User: How can a binder grip a site where greasy side chains lie among backbone groups and charges that need polar partners? The target is the mRNA interferase HigB from Alphaproteobacteria, and the binder is a nanobody.

Target: MNVIAKSALVNFWNSLPKGAPRETAEAAMTEWYATASKANWSNFSELKKTFNSADIVAGNKVIFDVGGNKYRIVGLVAFRSKRIFVLFVGTHAEYDAIDVKEL

Starting binder: EVQLVESGGRLVRTGGSLRLSCAASGYTFRYSAMGWFRQAPGKEREVVAAIDSSGSSTWYADSVKGRFTISRDNAKNTVYLQMNSLKPEDTAVYYCARGKGTVFYPGFAELVAYWGQGTQVTVSS

Predicted complex (target, then binder):
Amino acid sequence: MNVIAKSALVNFWNSLPKGAPRETAEAAMTEWYATASKANWSNFSELKKTFNSADIVAGNKVIFDVGGNKYRIVGLVAFRSKRIFVLFVGTHAEYDAIDVKEL
Amino acid sequence: EVQLVESGGRLVRTGGSLRLSCAASGYTFRYSAMGWFRQAPGKEREVVAAIDSSGSSTWYADSVKGRFTISRDNAKNTVYLQMNSLKPEDTAVYYCARGKGTVFYPGFAELVAYWGQGTQVTVSS
Repeated sequence: MNVIAKSALVNFWNSLPKGAPRETAEAAMTEWYATASKANWSNFSELKKTFNSADIVAGNKVIFDVGGNKYRIVGLVAFRSKRIFVLFVGTHAEYDAIDVKEL
Repeated sequence: EVQLVESGGRLVRTGGSLRLSCAASGYTFRYSAMGWFRQAPGKEREVVAAIDSSGSSTWYADSVKGRFTISRDNAKNTVYLQMNSLKPEDTAVYYCARGKGTVFYPGFAELVAYWGQGTQVTVSS
């Protein structure tokens, strides 16, 4: 998939305190990005085989559990054009504070 | 209900300055990227400037770079467009736009969640 954009992930982990928090987020987000970039999903069912804990809302928004449920990525997945737009990156707590329907 | 209300559009002379404001309500403003678009008569709506949810990253169209500045005040739920050195070709209806996420991706109009009603800017020669 064409992931737009890695910079949203980079900006997120650089917002975390230097040390273990930043390194943990960087490792988890880099693994997610590599996996999603290599994938070629035609629908959510195929995506869910790759990311078993992923949920879909509003038809095209997919919520990814990243880093052992520490982080959330919300992606708008355009299956036909093979794109993922990164709409939100945050901790589990930051995700709970937003309304994903508003994204 | 989401509302985006633009203000500040008026007639100005070439070389003049103008500040547009957009008051946002009905959603969590600090989590959304915001943009300014414009539409001149007979032309397609084009992106002018954008700002991410935190205000730390901005983007400008080449035609306005160095003359226009986008900013936001998350405490007031407001986004601004400061327009300097105005030219007749800047004449358009200017629209405030809320993005679908925390980051603005230029060139993807499908990522606009809501549009304001627009404010007319007219630059006389």

Expert: It must cover nonpolar surface while replacing the hydrogen bonds that buried polar groups lose to water. All structures and binding effects here are computed, not measured. Numbering runs sequentially along each chain, and each trial is compared with the working design, the best so far.

User: With G to A at position 99 and V to Y at position 103, both in CDR3, how does binding compare with the start?

Expert: It is predicted to be better, and both substitutions are kept. V103 only grazes target A8, whereas the larger Y103 lies against A8, L87 and F88. Position 99 has no lasting contact either way. The ring plausibly helps, but it is not tested alone, and other contacts shift too.

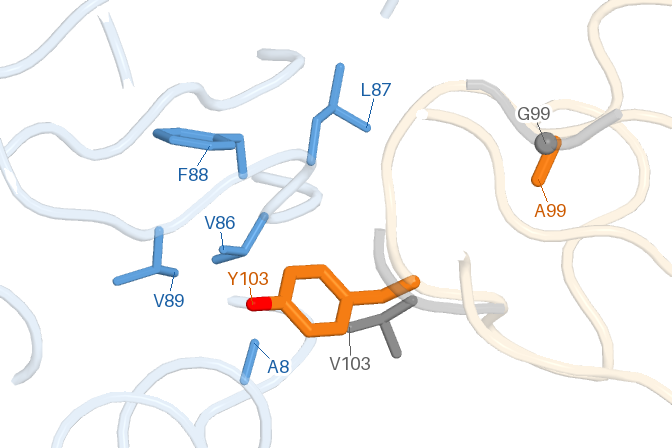
V to Y at position 103 and G to A at position 99, old side chains gray and new orange, with target A8, L87 and F88 in blue. These views use one predicted model apiece and draw its polar contacts as dashes; the text goes by what most predictions agree on, which may be fewer bonds.

User: Does Y to N at position 103 weaken or strengthen the association?

Expert: Neither, by prediction, so Y103 stays. The small, polar asparagine merely brushes target A8, V86 and L87. The contacts don't explain why losing the ring's packing costs so little.

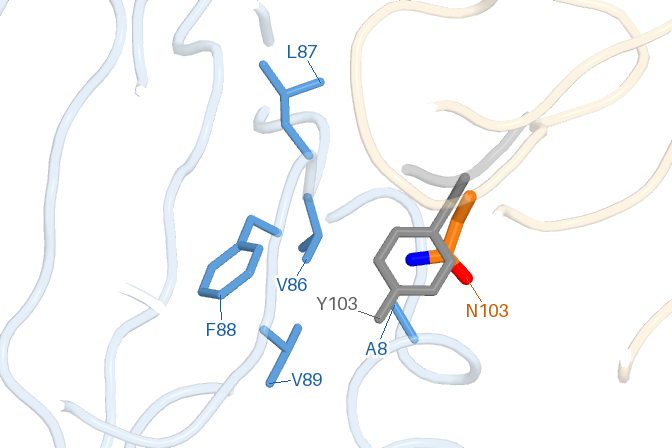
Y to N at position 103, beside target A8, V86 and L87.

User: Does K to F at position 100 make the binder less effective?

Expert: No, it is modelled as about equally effective, and K100 remains. This CDR3 lysine skims target L76, L87 and L103, while phenylalanine settles against L103. That nonpolar contact brings no clear gain.

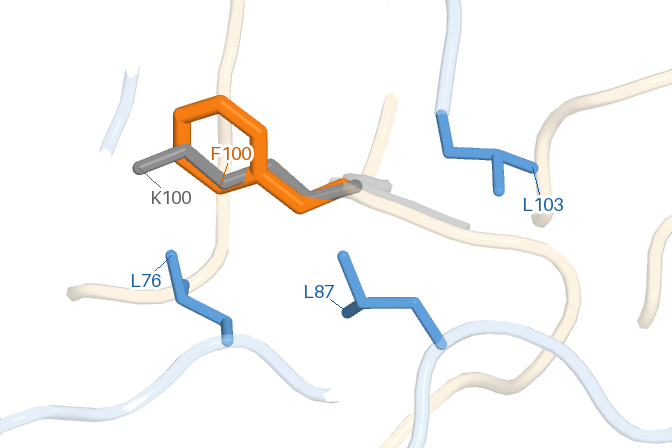
K to F at position 100, near target L76, L87 and L103.

User: Is Y to F at position 105, with F to H at position 108, bad news for binding?

Expert: Yes, predicted binding is far worse, and this CDR3 pair is dropped. Y105 covers target I4, A5 and V86 and hydrogen-bonds to the V86 backbone; phenylalanine, lacking the hydroxyl, retains only I4. F108 meets target I4, R83 and F85, but histidine keeps only F85. Either loss could matter.

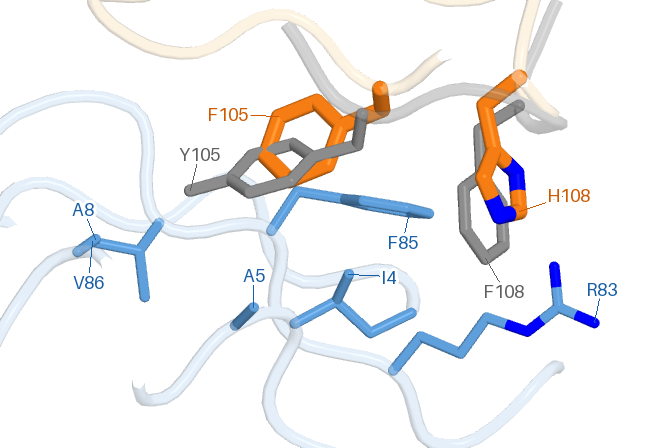
Y to F at position 105 and F to H at position 108, near target I4, F85 and V86.

User: Will S to I at position 54 and Y to V at position 103 let the binder engage more strongly?

Expert: No, less strongly in the model, so neither is kept. Position 54, in CDR2, makes no stable contact before or after. Valine reaches target A8 but gives up L87 and F88, making it the likelier cause.

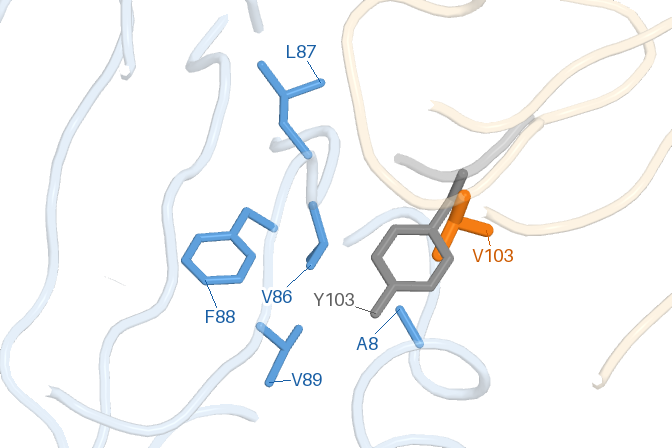
Y to V at position 103, facing target A8, L87 and F88.

User: After F to L at position 108 and E to A at position 110, how does the binder compare?

Expert: It is predicted to bind far worse and is set aside. In the working design, F108 rests on target I4, R83 and F85, and E110 also touches F85. The variant cannot be placed reliably, so there are no new contacts to interpret.

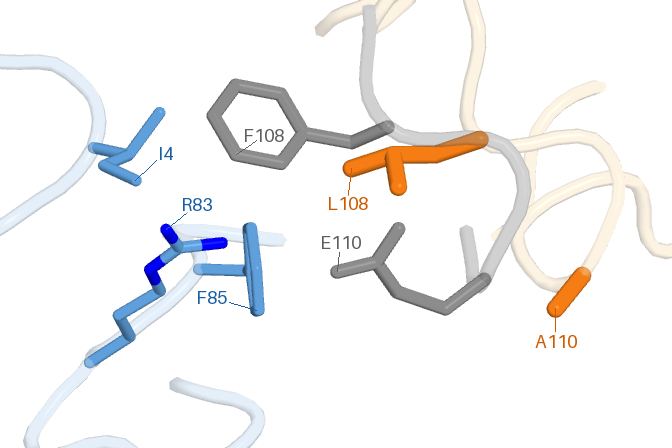
F to L at position 108 and E to A at position 110, with target I4, R83 and F85.

User: Do T to M at position 102 and F to Y at position 108 weaken or strengthen the association?

Expert: They strengthen the predicted association, and both join the working design. M102 preserves threonine's backbone hydrogen bond with target L87 and adds packing against F88, as suits a long nonpolar side chain. Y108 keeps a ring on target I4 and F85, though the R83 contact lapses. The credit cannot be divided.

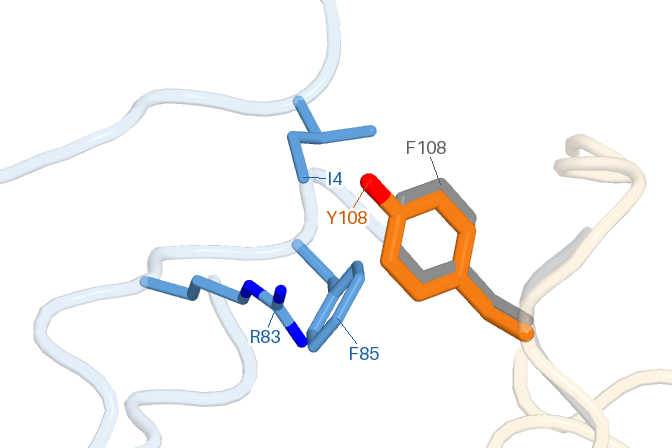
F to Y at position 108, beside target I4, R83 and F85.

User: Do Y to I at position 103 and Y to H at position 108 make the binder less effective?

Expert: Yes, by prediction, so both tyrosines stay. Y103 now spans target A8, V86, L87 and V89, while isoleucine reaches only A8. Histidine loses target I4 and hardly meets F85. Thinner coverage of these nonpolar patches may be responsible.

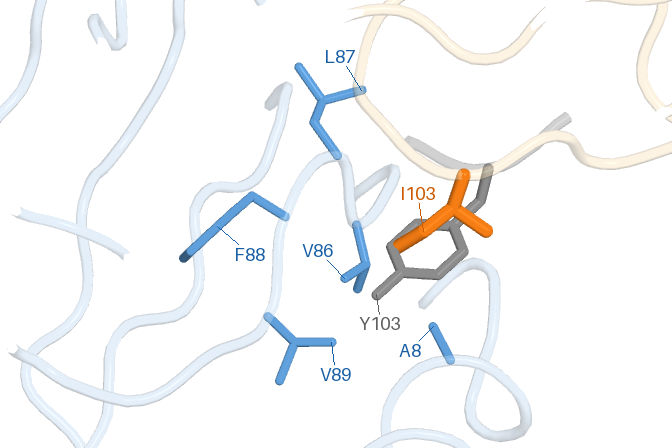
Y to I at position 103, near target A8, V86, L87 and V89.

User: Are T to N at position 28 and R to Q at position 98 bad news?

Expert: Neither good nor bad for computed binding, and they are not adopted. T28 in CDR1 and R98 in CDR3 both hydrogen-bond to target E102. Q98 loses contact, but N28 bonds to the target's D99 backbone and touches D99 and L103. Together with new packing by binder Y27 and Y31, that may compensate.

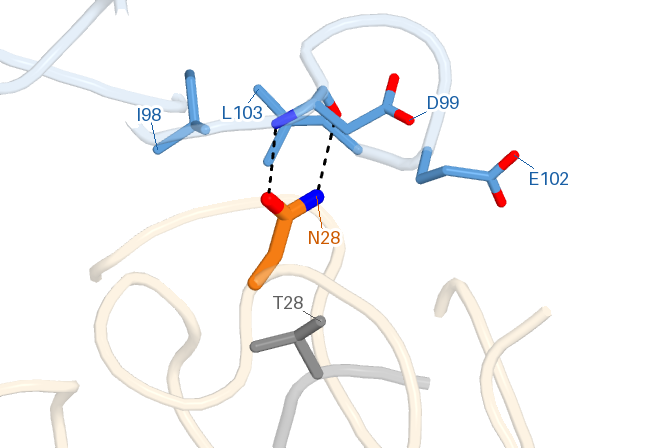
T to N at position 28, with target D99, E102 and L103.

User: Will Y to M at position 108 and L to M at position 111 give stronger engagement?

Expert: No, weaker engagement is expected, and the pair is discarded. M111 touches target F85 as leucine does, but M108 keeps I4 and loses F85. A flexible chain may replace the ring poorly there, although neither substitution is isolated.

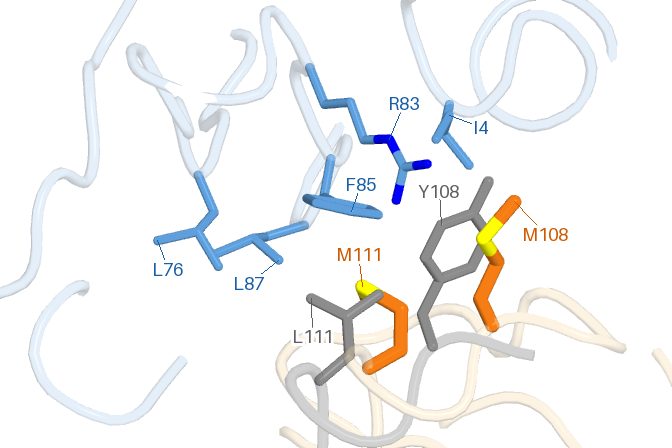
Y to M at position 108 and L to M at position 111, near target I4 and F85.

User: Following Y to L at position 103 and Y to V at position 108, how does binding compare?

Expert: It is modelled as far worse, so the working design stands. Of the tyrosines' target contacts, L103 on the binder retains only A8, and V108 only F85. Both replacements are greasy, which suggests that hydrophobicity without suitable reach and shape is insufficient.

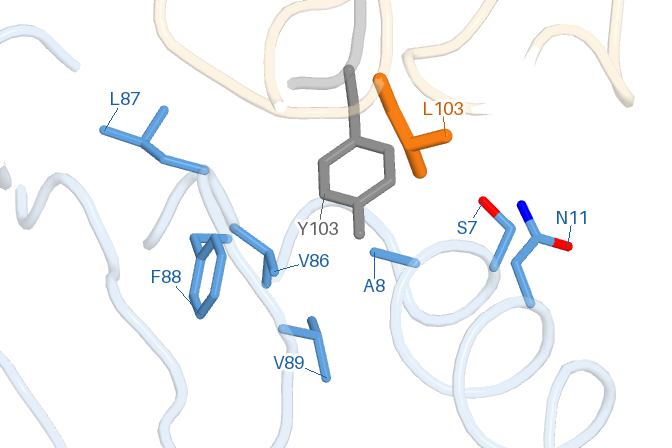
Y to L at position 103, beside target A8, V86, L87 and V89.

User: Does S to L at position 32 weaken or strengthen the association?

Expert: Neither, in the model, and S32 stays. This CDR1 serine has no persistent contact, and leucine just grazes target L103, while binder K100 gains packing against L87. The position seems peripheral.

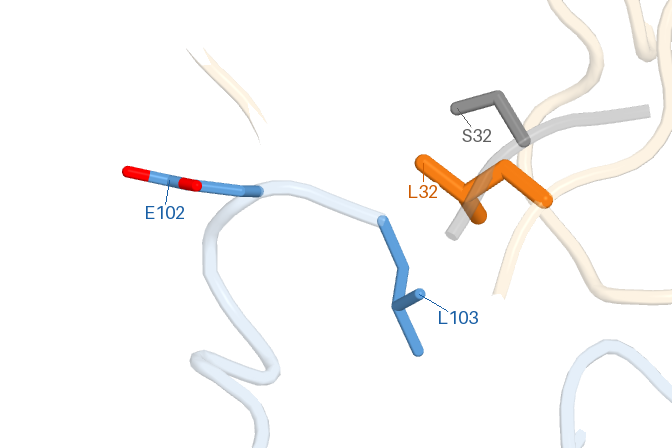
S to L at position 32, near target E102 and L103.

User: Does Y to G at position 103 make the binder less effective?

Expert: Yes, predicted binding falls, and Y103 is retained. Glycine loses the contacts with target A8, V86, L87 and V89. Since asparagine is tolerated in an earlier design with little packing, added loop flexibility may contribute too.

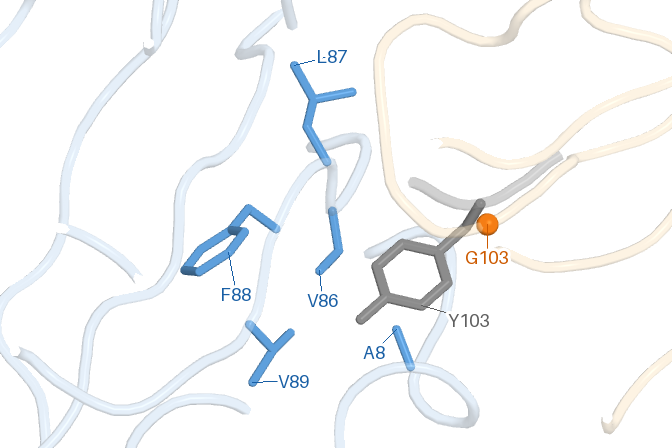
Y to G at position 103, with target A8, V86, L87 and V89.

User: Is Y to D at position 105 bad news?

Expert: Yes, computed binding is far weaker, so Y105 stays. Aspartate keeps target I4 but loses A5, V86 and the backbone hydrogen bond. A short, charged side chain probably suits this nonpolar spot poorly. A new salt bridge from binder E110 to target R83 does not rescue it.

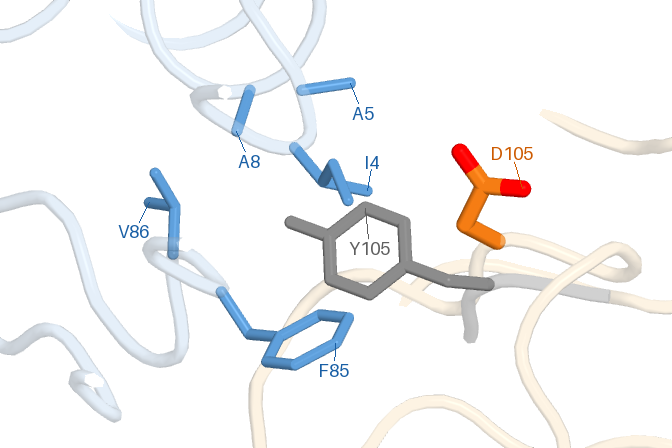
Y to D at position 105, facing target I4, A5 and V86.

User: Will K to V at position 100 and L to W at position 111 let it engage more strongly?

Expert: No, about as strongly by prediction, and neither is carried forward. Valine sits against target L87, which lysine only skims, while bulky tryptophan loses leucine's contact with F85. Binder Y105 and E110 pick up F85, so gains and losses may cancel.

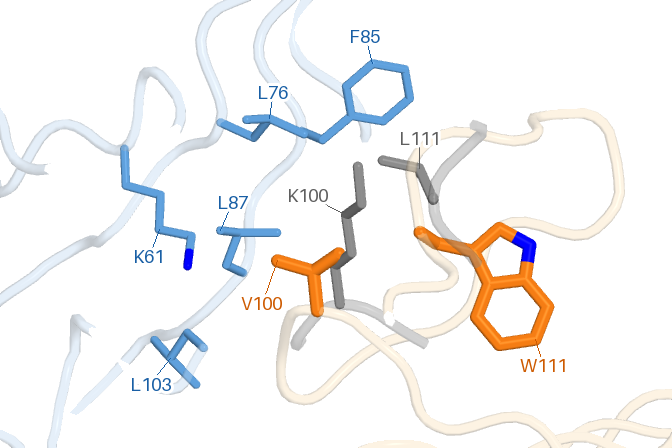
K to V at position 100 and L to W at position 111, near target F85 and L87.

User: With Y to E at position 108 and L to I at position 111, how does the binder compare?

Expert: It is expected to bind comparably, leaving the working design unchanged. Glutamate loses target I4 but keeps F85 and forms a salt bridge with R83. Isoleucine only brushes target F85 and L87. The charge pairing may offset the lost packing.

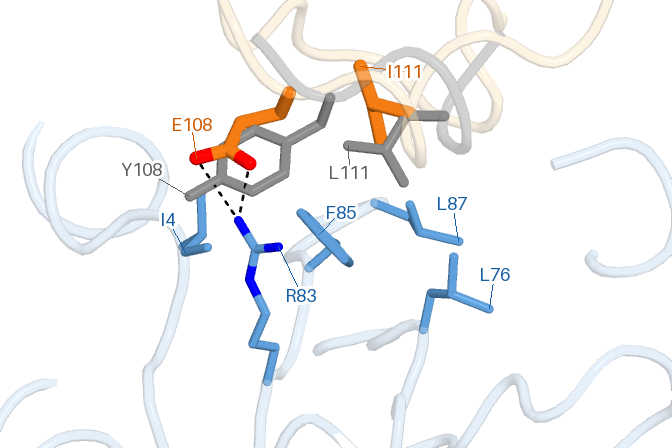
Y to E at position 108 and L to I at position 111, beside target I4, R83 and F85.

User: Does Y to F at position 31 weaken or strengthen the association?

Expert: It strengthens it in the model, and F31 is kept. Either CDR1 ring rests on target I98, while elsewhere binder E110 gains a salt bridge with target R83. Removing the hydroxyl may ease burial, but the local contacts don't explain the gain.

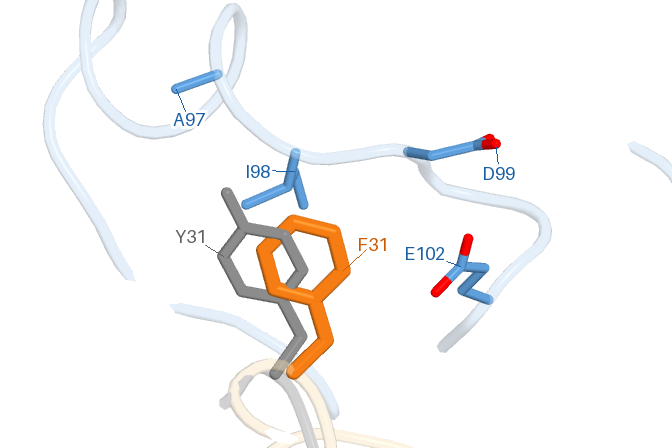
Y to F at position 31, near target A97, I98 and D99.

User: Which design is best overall?

Expert: The one carrying F31, A99, M102, Y103 and Y108. It is predicted to bind far better than the start, with a confidently modelled interface.

Its sequence: EVQLVESGGRLVRTGGSLRLSCAASGYTFRFSAMGWFRQAPGKEREVVAAIDSSGSSTWYADSVKGRFTISRDNAKNTVYLQMNSLKPEDTAVYYCARAKGMYFYPGYAELVAYWGQGTQVTVSS

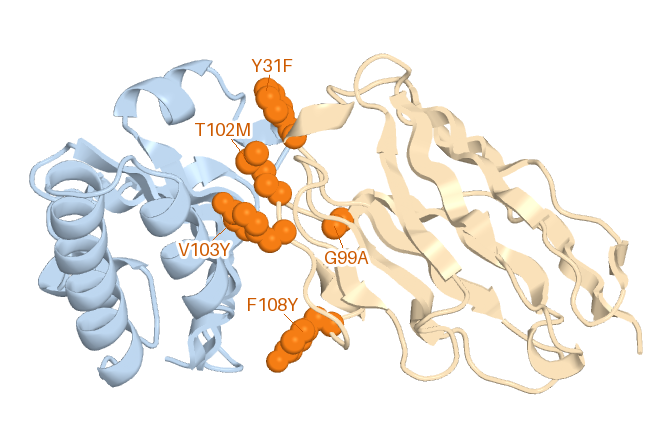
The final complex, target pale blue and binder pale orange, with side chains that differ from the start as orange spheres.

User: What does this target want from a binder?

Expert: The predictions favor a CDR3 that covers the target's nonpolar strands and hydrogen-bonds to their backbone. Binder Y105 covers I4 and A5 and bonds to V86. Binder Y103 spans A8 and V86 through V89, bonding to V89, while M102 pairs with the L87 backbone and lies against F88.

Around target F85, they favor binder Y108 and L111, with E110 pairing with target R83. Glutamate at 108 is tolerated alongside I111, so a ring is not the only option. Toward the target's C-terminus, a nonpolar ring at binder position 31 suits I98, while the hydrogen bonds from T28 and R98 to target E102 appear replaceable.

The predictions disfavor aspartate at 105 and glycine at 103, although asparagine at 103 is tolerated. Aliphatic residues at 103, and histidine, leucine, methionine or valine at 108, also look worth avoiding, though that evidence comes only from paired substitutions.